# Fitting an antibody Fv to a helix-turn-helix regulator

How does an antibody grip a surface that is mostly polar? Our target, a helix-turn-helix transcriptional regulator from Comamonadaceae (possibly one domain of it), offers a site where charged helices meet loops dotted with proline and glycine. Any partner must displace water there and pay for doing so.

Target sequence: MSIRVTIKTPDRPEGPKRAQDSGTFGQMVRKERIALGKTQDDLAHAVGTRRQTIADLERGKNVGSHIVFATLGALGKLVEITDARPDAESMRKMLAGLDNG

Starting Fv: VH: EVQLLESGGGLVQPGGSLRLSCAASGFTISEEDMSWVRQAPGKGLELVSDIANKFYGSATYYSDSVKDRFTISRDDSKNTLYLQMNSLRAEDTAVYYCTVPLDISDDYWGQGTLVTVSS VL: DIQLTQSPSSLSASVGDRVTITCRASQSVKHRTANWLHWYQQKPGKAPKLLIYRASSLQSGVPSRFSGSGSGTDFTLTISSLQPEDFATYYCQHNYYGLFTFGGGTKVEIK

Backbone model:
């Protein structure tokens, strides 16, 4: 019988959905790796690189672009180049927040 | 090398306050989720509180038993995690551990610090 | 809310015995391709030590006499030949998105 206090998921914020810098990108990669139940060693083996290279990627450090694409491939993910500007819906939400002062 | 060093435990009266510290080395605490876990004498392990990494806005969680009495925080310049414990009760008596799950298989725990709440 | 029920709460065994401990989750702890169920060993006065992660993966430095099995809601920790250093309390743990739940523990004592 459990005597523990637990929290209901998802109290924690979902985190970033898009990345505009290597730090945010690295954390998104880490989230996906962990969700698949893979260690950094597991992912490094799948990519054909060293664990430290995966660790560097996840920390937003400098790694080769071929490592980025291979890692995304191993995670079943891809890169899409898109406009960084907010869309109309995001702009409306941002402006509505300012008006609710 | 990853190390976690808890301090600040001791004997305190009911209603008193205590601040626990967890000095971390070998990683940057703002980039990791970290937790406080306690164990009452002769009892099992209980999650007390956690703080999410900075990419999740450093969101905090508190178990119902400590909510509104305890505050988790960190000081990035000192690489140190804190647990401020107010309005202490006898049932808060436990060994308190700080923990960090750097990876699924790389789970690190400190040695624990004892908090005793007794008249 | 996920609750973990361990069985037995305690047991007595001799060196060389095969020991089996079970953990039942109130709902599935399998997410995507992994079972988010871990096993810890704790000796008096020490912090818990990870033995098995993701139900069946042996942590580095843990002797091969330890093994884990199960999926979804029913999990088992097995010690194939109990050694003197294995007398301890064992916990199962679920950890997903900051949700920590520990089982009540199983104390393994010398007979």
């Amino acid at each position: 019988m459990s005597i523990r206090v637990t929290i209901k998921t998802p109290d924690r914020p979902e985190g970033p959905k898009r990345a505009q810098d290597s730090g945010t990108f690295g954390q998104m990669v880490r989230k996906e790796r962990i969700a698949l139940g893979k260690t950094q060693d597991d992912l490094a083996h799948a990519v054909g690189t060293r664990r430290q290279t995966i660790a560097d990627l996840e920390r937003g450090k400098n790694v080769g672009s071929h490592i980025v694409f291979a890692t995304l491939g191993a995670l079943g993910k891809l890169v899409e180049i898109t406009d960084a500007r907010p869309d109309a819906e995001s702009m409306r939400k941002m402006l509505a927040g300012l008006d609710n002062g | 090398e990853v190390q976690l060093l808890e301090s600040g435990g001791g004997l305190v009266q009911p209603g008193g306050s205590l601040r626990l510290s967890c000095a971390a080395s070998g990683f940057t605490i703002s980039e990791e989720d970290m937790s406080w876990v306690r164990q009452a004498p002769g009892k099992g392990l209980e999650l007390v509180s956690d703080i999410a990494n900075k990419f999740y806005g450093s969101a905090t969680y508190y178990s119902d038993s400590v909510k509104d009495r305890f505050t988790i925080s960190r000081d990035d310049s000192k690489n140190t995690l804190y647990l401020q414990m107010n309005s202490l009760r006898a049932e808060d008596t436990a060994v308190y551990y700080c923990t960090v799950p750097l990876d699924i298989s790389d789970d690190y725990w400190g040695q624990g610090t004892l908090v005793t709440v007794s008249s | 809310d996920i609750q973990l029920t361990q069985s037995p709460s305690s047991l007595s065994a001799s060196v060389g015995d095969r020991v089996t401990i079970t953990c039942r989750a109130s709902q599935s702890v399998k997410h995507r391709t992994a079972n988010w169920l871990h096993w810890y060993q704790q000796k008096p006065g020490k912090a818990p030590k990870l033995l098995i992660y993701r139900a069946s993966s042996l942590q580095s430095g843990v002797p091969s006499r330890f093994s884990g099995s199960g999926s979804g809601t029913d999990f088992t920790l097995t010690i194939s030949s109990l050694q003197p250093e294995d007398f301890a309390t064992y916990y199962c743990q679920h950890n997903y998105y900051g949700l920590f739940t520990f089982g009540g523990g199983t104390k393994v004592e010398i007979k």

Every structure and outcome here is computed, and none is a laboratory measurement. H: and L: mark the binder's heavy and light chains, each numbered sequentially rather than by an antibody scheme; unprefixed residues belong to the target. The starting Fv, our first lead, has no reliably modelled position on the target.

## 1. H:p.Phe55Ser, H:p.Tyr56Leu, H:p.Ser105Gln and L:p.Tyr97Ile

How does this mutant compare with the current lead in affinity?

Prediction: It falls short. Aromatic rings disappear from CDR-H2 and CDR-L3, while a CDR-H3 serine becomes a longer amide. Losing flat contact surfaces may hurt, but neither design docks convincingly, and no single mutation can be blamed.

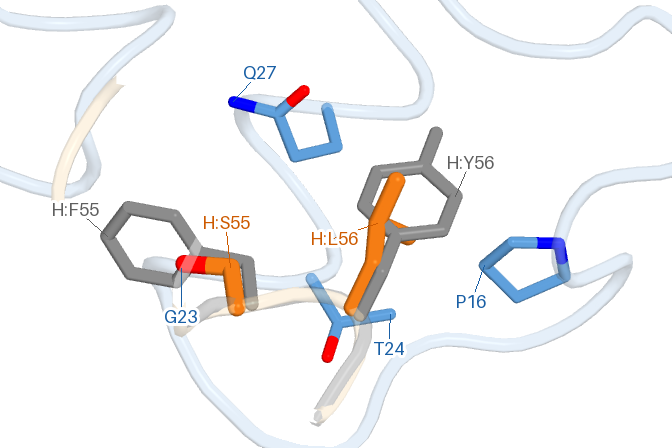
H:p.Tyr56Leu and H:p.Phe55Ser near target Pro16, Gly23, Thr24 and Gln27, with the old binder laid onto the new pose (old side chains gray, new orange, target blue). The close-ups each come from a single predicted structure, whose polar contacts are dashed; the text goes by what most predictions agree on, which may be fewer bonds.

## 2. H:p.Ser105Glu

What's the verdict on this CDR-H3 mutation?

Prediction: Neutral, with binding about unchanged. Adding a negative charge here does not settle the Fv onto the target, and the starting design stays.

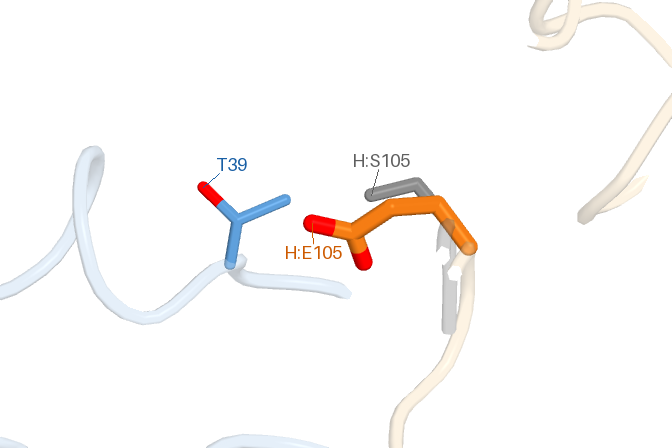
H:p.Ser105Glu beside target Thr39.

## 3. L:p.Leu99Asp

True or false: this mutation makes the Fv a weaker binder.

Prediction: True, it becomes weaker. A hydrophobic CDR-L3 side chain becomes a carboxylate, which is costly to pull out of water. That may be the reason, though there is no dependable pose to check.

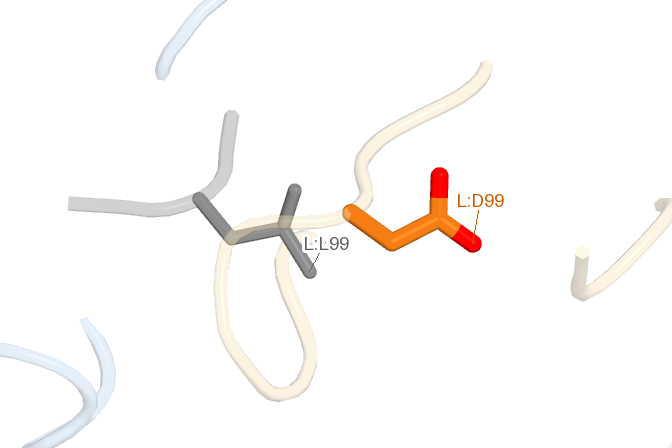
L:p.Leu99Asp, with the old binder laid onto the new pose and no target residue close enough to draw.

## 4. L:p.Leu99Phe

How would you rate this mutation's effect on binding?

Prediction: Neutral, most likely. Docking remains uncertain and the lead is unchanged. Set beside aspartate, phenylalanine suggests that staying nonpolar matters more here than exact shape.

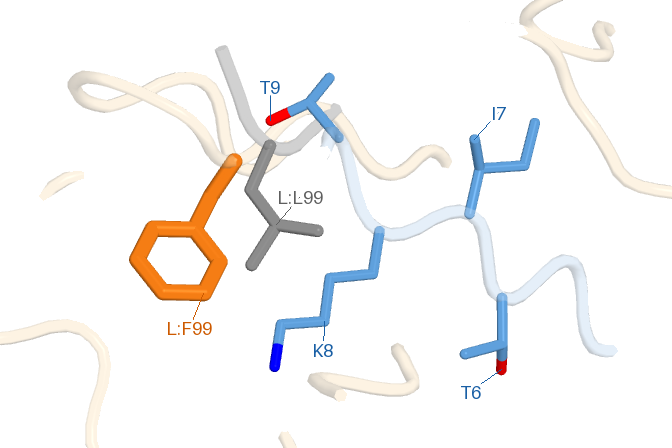
L:p.Leu99Phe near target Thr6, Ile7, Lys8 and Thr9.

## 5. H:p.Pro101Gln, H:p.Asp103Thr, L:p.Arg32Leu and L:p.Ala34Leu

Where does this mutant's affinity stand against the current lead's?

Prediction: Below it. CDR-H3 loses a proline and a negative charge, while CDR-L1 loses a positive charge and gains leucines. Shedding charges may suit this polar site poorly, but no trustworthy contacts separate the effects.

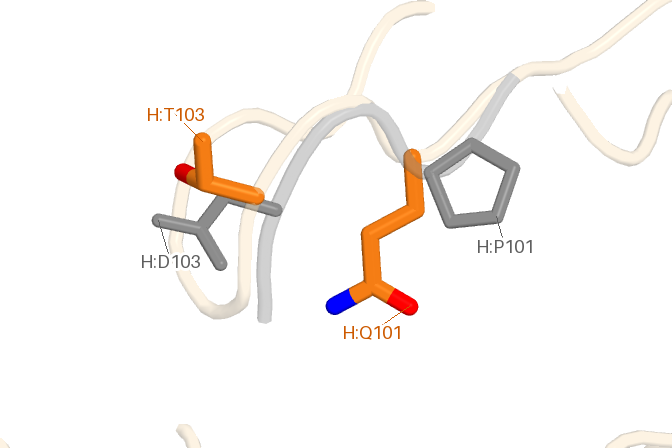
H:p.Asp103Thr and H:p.Pro101Gln, with the old binder laid onto the new pose and no target residue close enough to draw.

## 6. H:p.Ile104Met

What's the verdict on methionine at this CDR-H3 position?

Prediction: Unfavourable, with weaker binding. The side chain stays hydrophobic but trades a compact branch for a flexible chain. Shape may matter, although neither version has a well-defined interface.

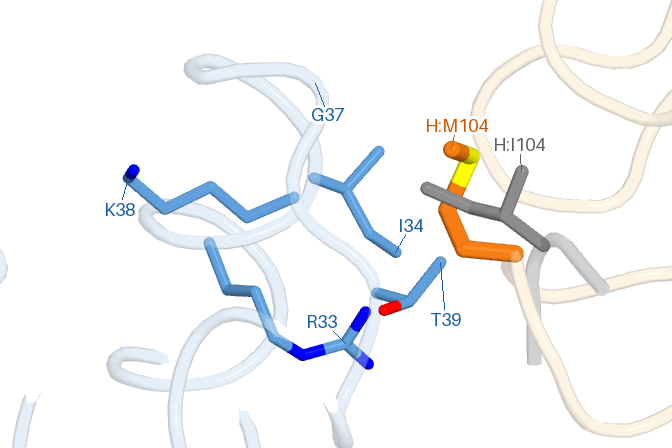
H:p.Ile104Met near target Arg33, Ile34, Gly37, Lys38 and Thr39.

## 7. H:p.Leu102Phe and L:p.Thr33Val

True or false: this pair weakens binding.

Prediction: True. CDR-H3 gains a ring and CDR-L1 swaps a hydroxyl for a methyl group. With placement still unresolved, contacts cannot explain the drop, and the starting design remains the lead.

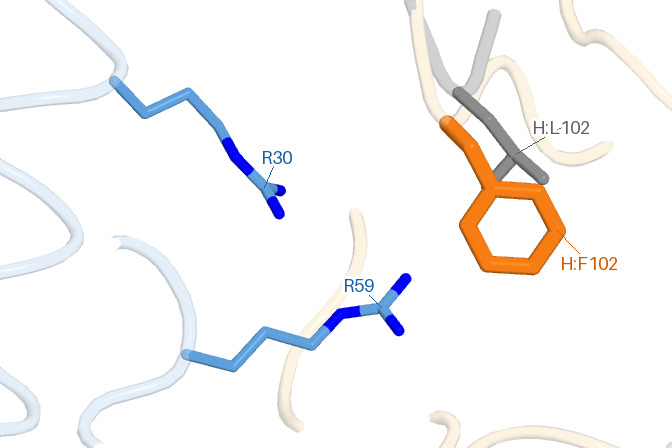
H:p.Leu102Phe near target Arg30 and Arg59.

## 8. H:p.Pro101Ala

How does this CDR-H3 mutation rate?

Prediction: Beneficial, most likely. The Fv now takes up a definite position, and this mutant becomes the current lead. H:Ala101 only grazes Arg30, but the backbone of neighbouring H:Leu102 hydrogen-bonds to that arginine, and H:Ile104 rests against Gly37 and Lys38.

The benefit is probably indirect. Proline locks the backbone, and alanine may free the loop without adding bulk. Glutamine also removed the proline in mutant 5, but it is larger and came with other mutations.

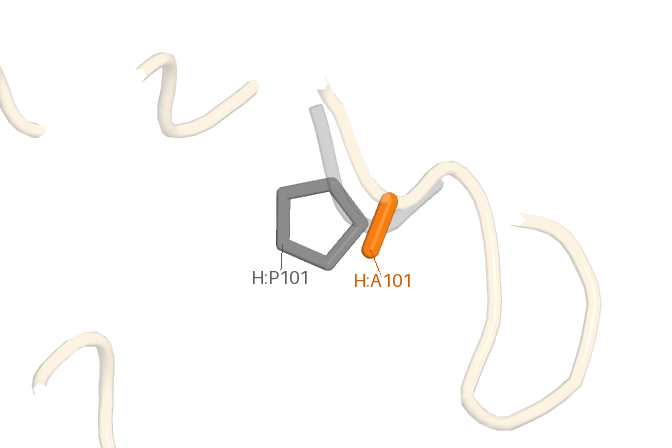
H:p.Pro101Ala, with no target residue close enough to draw.

## 9. H:p.Ala101Pro, H:p.Leu102Pro, L:p.Val29Leu and L:p.Tyr96Phe

How does this combination compare with the current lead in affinity?

Prediction: It falls far short. The defined pose dissolves, taking the H:Leu102 backbone bond to Arg30 with it. Neither light-chain position had a persistent target contact. Consecutive prolines in CDR-H3 are the natural suspects, especially as one undoes the previous gain, but the mutations' shares are unknown.

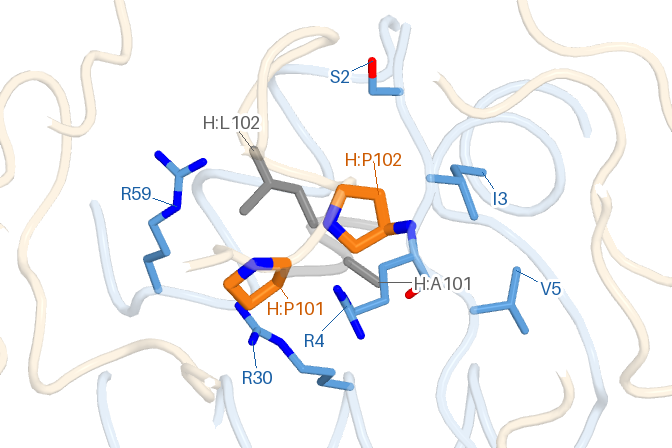
H:p.Leu102Pro and H:p.Ala101Pro near target Ser2 to Val5, Arg30 and Arg59.

## 10. H:p.Leu102Ile

What's the verdict on swapping leucine for its isomer?

Prediction: Unfavourable, with weaker binding. Leucine met Arg30 through its backbone, whereas with isoleucine the Fv no longer docks reliably. Isoleucine branches right beside the main chain, which may restrict the loop's shape.

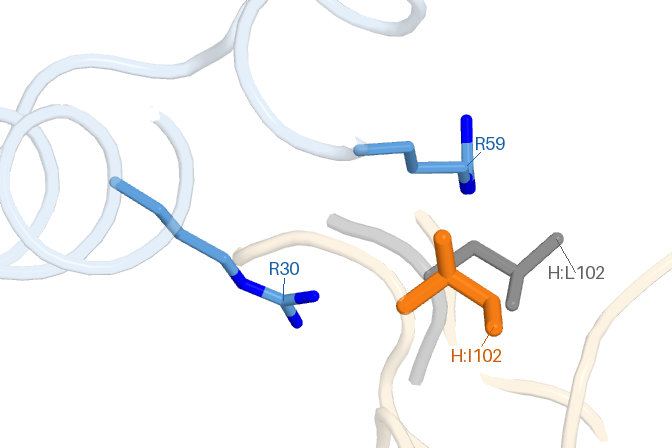
H:p.Leu102Ile near target Arg30 and Arg59.

## 11. H:p.Ala52Val

True or false: this CDR-H2 mutation weakens binding.

Prediction: False; binding barely shifts. The pose does move, and this position trades Arg12 for Val5. H:Tyr56 gains contact with Lys31, and H:Tyr61 leans on Asp11 and hydrogen-bonds to its backbone.

In exchange, the H:Asp33 salt bridge to Arg12 goes, as do the contacts of L:Arg32 with Leu36 and L:Leu99 with Thr9. Gains and losses seem to cancel, and alanine stays.

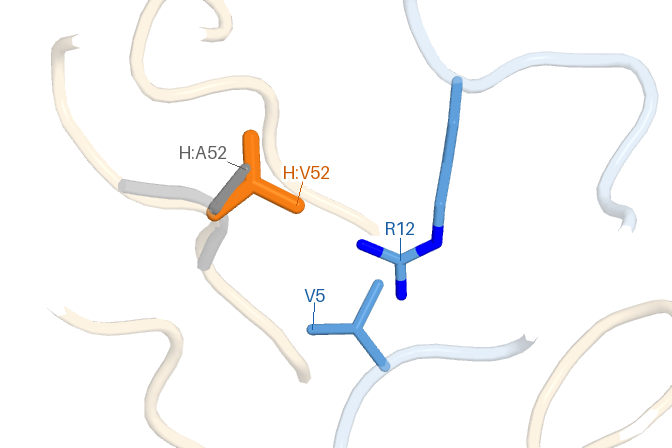
H:p.Ala52Val near target Val5 and Arg12.

## 12. H:p.Ile104Leu

How would you rate leucine at this position?

Prediction: Harmful, most likely. Isoleucine lay against Gly37 and Lys38; leucine leaves the Fv without a settled placement. Since methionine also fared worse, this spot seems to need isoleucine's particular shape as well as its hydrophobicity.

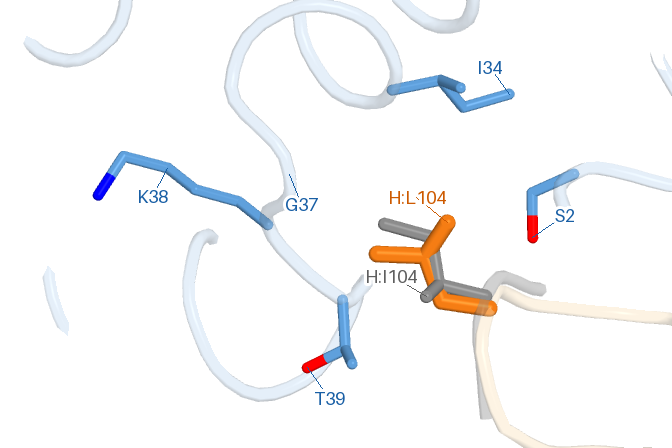
H:p.Ile104Leu near target Ser2, Ile34, Gly37, Lys38 and Thr39.

## 13. H:p.Phe55Gln, H:p.Ser105Asp, L:p.Tyr53Thr and L:p.Tyr97Asn

How does this mutant's affinity measure up to the current lead's?

Prediction: It outperforms the lead, and the whole set is carried forward. H:Phe55 covered Gly23, Thr24 and Gln27; glutamine concentrates on Gln27, adding a hydrogen bond from its own backbone. H:Asp105 sits against Thr39, which serine only brushed.

In CDR-L2, L:Thr53 gives up tyrosine's contact with Thr39 and skims Ile3. Position 97 in CDR-L3 moves its faint contacts from Arg12 and Lys31 to Ile7, Lys8 and Thr9. As the pose shifts, H:Asp50 forms a salt bridge with Arg4 and H:Thr99 meets Met1. Smaller, more polar side chains may allow a better seating, but no single mutation earns the credit.

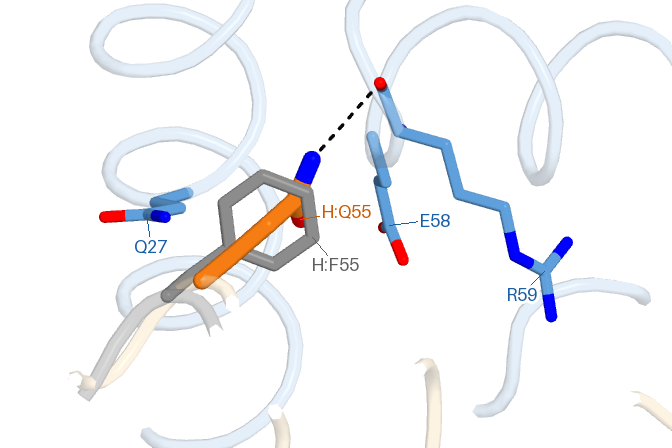
H:p.Phe55Gln near target Gln27, Glu58 and Arg59, with the old binder laid onto the new pose.

## 14. L:p.Trp36Phe

What's the verdict on this framework mutation?

Prediction: Favourable, as binding improves. Tryptophan touched Ile34 and Gly37; phenylalanine keeps both and adds Val5 and Ala35. The smaller ring probably nestles better against this nonpolar helix end. Although the H:Gln55 backbone bond to Gln27 and the L:Asn95 contact with Ile3 are lost, this becomes the current lead.

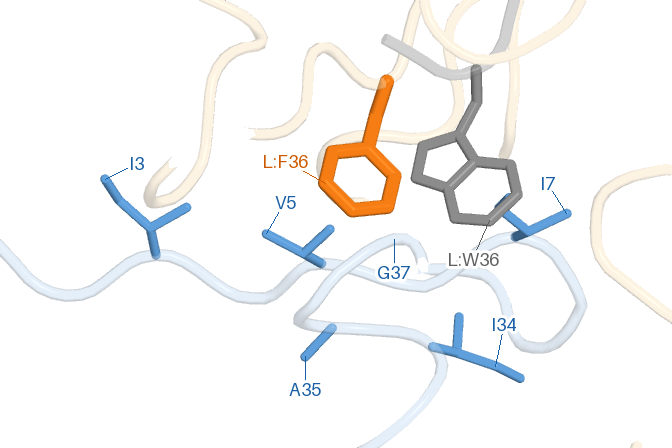
L:p.Trp36Phe among target Ile3, Val5, Ile7, Ile34, Ala35 and Gly37.

## 15. H:p.Leu102Phe

True or false: made alone on the current lead, this mutation weakens binding.

Prediction: False; binding hardly changes. The backbone bond to Arg30 fades to a glancing contact, and H:Glu32 loses its salt bridge to the same arginine. H:Gln55 meanwhile gains a hydrogen bond to the Gly23 backbone, perhaps compensating. The bond from position 102 appears dispensable here, but the lead keeps leucine.

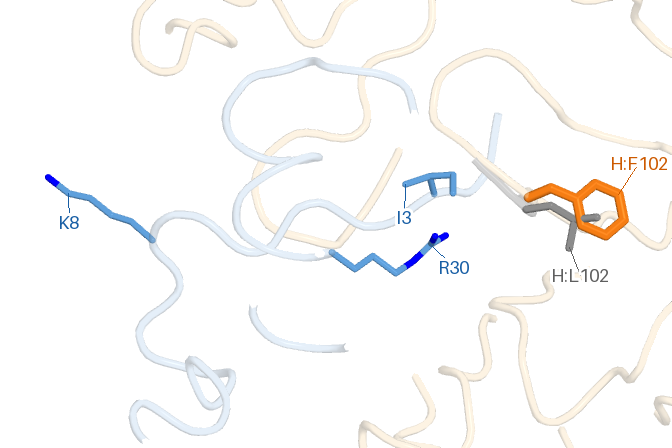
H:p.Leu102Phe near target Ile3, Lys8 and Arg30.

## 16. H:p.Ile51Leu, H:p.Leu102Ile, L:p.Tyr96Leu and L:p.Phe100Trp

How does this set rate as a change to binding?

Prediction: Harmful, most likely. Position 51 in CDR-H2 loses its slight touch on Arg12, and H:Ile102 merely grazes Arg30. In CDR-L3, position 96 swaps a faint contact with Val5 for one with Pro10, while position 100 still holds no lasting contact.

The pose shifts, pulling L:Phe36 off Val5 and Gly37. H:Ile102 is a plausible contributor, having done worse alone in mutant 10. The lead stays.

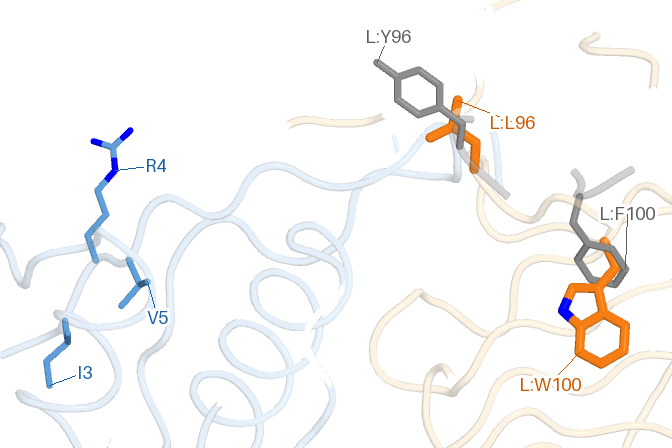
L:p.Tyr96Leu and L:p.Phe100Trp near target Ile3, Arg4 and Val5.

## 17. H:p.Asp103Thr and L:p.Gly98His

How does this pair compare with the current lead in affinity?

Prediction: It falls far below, losing any reliable pose. H:Asp103 formed a salt bridge with Arg33, lay against Thr39 and hydrogen-bonded to the Gln40 backbone. Uncharged threonine cannot supply that salt bridge, a likely cause of the drop. However, L:Gly98, despite having no steady target contact, may give CDR-L3 flexibility that histidine lacks.

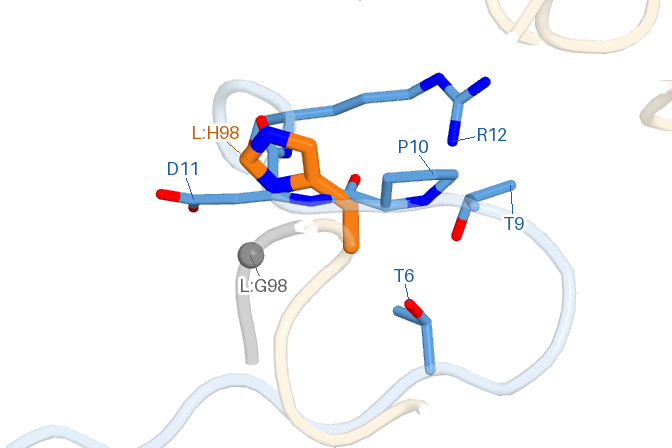
L:p.Gly98His near target Thr6 and Thr9 to Arg12, with the mutant laid onto the earlier design's pose.

## 18. H:p.Gln55Tyr and L:p.Asn95Arg

What's the verdict on these mutations together?

Prediction: Favourable, with stronger binding, and both are kept. H:Gln55 hydrogen-bonded to Thr24 and touched Gln27; tyrosine gives up that bond and spreads across Gly23, Thr24 and Gln27, where glycine leaves room for a flat ring. In CDR-L3, L:Asn95 brushed Val5, while arginine has no persistent contact.

The pose moves again. The H:Glu31 backbone bonds to Arg30, H:Tyr61 meets Pro10, and H:Ile104 reaches Ile34. L:Phe36 leaves Val5, and L:Arg32 escapes a like-charge encounter with Lys77. The gain may come from this reseating and cannot be assigned to either mutation alone.

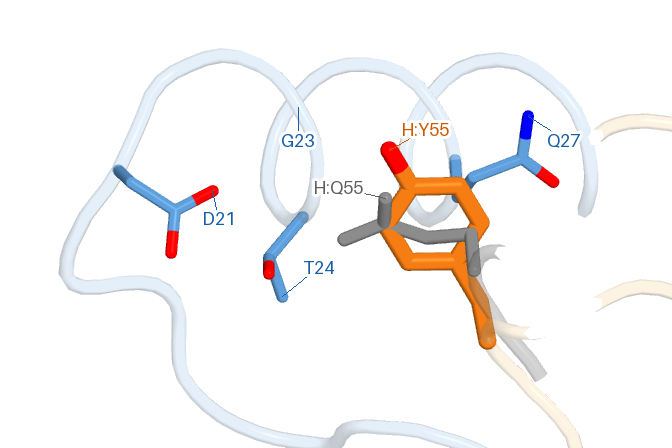
H:p.Gln55Tyr near target Asp21, Gly23, Thr24 and Gln27.

## The resulting design

Mutant 18 is the best overall, predicted to bind far better than the start and with a confidently modelled interface. It carries H:p.Phe55Tyr, H:p.Pro101Ala, H:p.Ser105Asp, L:p.Trp36Phe, L:p.Tyr53Thr, L:p.Asn95Arg and L:p.Tyr97Asn.

Final Fv: VH: EVQLLESGGGLVQPGGSLRLSCAASGFTISEEDMSWVRQAPGKGLELVSDIANKYYGSATYYSDSVKDRFTISRDDSKNTLYLQMNSLRAEDTAVYYCTVALDIDDDYWGQGTLVTVSS VL: DIQLTQSPSSLSASVGDRVTITCRASQSVKHRTANFLHWYQQKPGKAPKLLITRASSLQSGVPSRFSGSGSGTDFTLTISSLQPEDFATYYCQHRYNGLFTFGGGTKVEIK

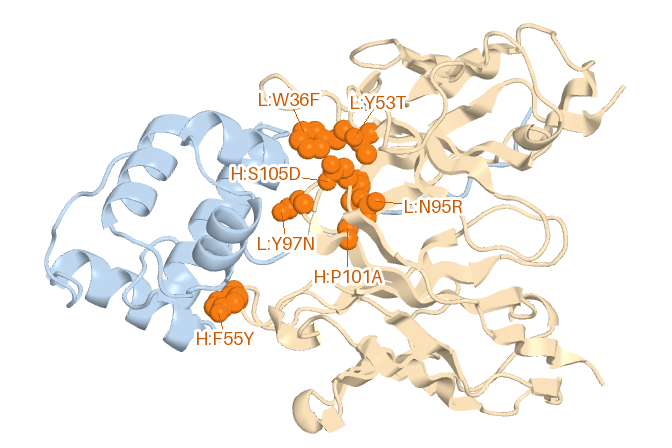
The whole final complex, with the target pale blue, the binder pale orange and side chains that differ from the start as orange spheres.

## What this target wants

The predictions favor heavy-chain carboxylates facing the target's arginines: H:Glu32 with Arg30, H:Asp33 and H:Asp50 with Arg12, and H:Asp103 with Arg33. The light chain supplies the opposite charge, pairing L:Arg32 with Glu32 and L:Arg54 with Asp42. Most of these pairs are seen in the model without being tested individually.

Between the charges, they favor closely fitted nonpolar groups. H:Ile104 and L:Phe36 cover the helix end around Ile34 and Gly37, H:Tyr55 lies over Gly23, Thr24 and Gln27, and H:Tyr56 follows the loop from Arg12 to Gly15. H:Tyr61 and L:Leu99 meet Pro10, while the light chain's N-terminal framework adds polar contacts with Arg4.

In CDR-H3, they favor alanine at 101, leucine or phenylalanine at 102, aspartate at 103 and isoleucine at 104. They disfavor proline at H:101, isoleucine at H:102, leucine or methionine at H:104, aspartate at L:99 and the bulkier tryptophan at L:36. Proline at H:102 and threonine at H:103 also look best avoided, though each was tried only alongside other mutations.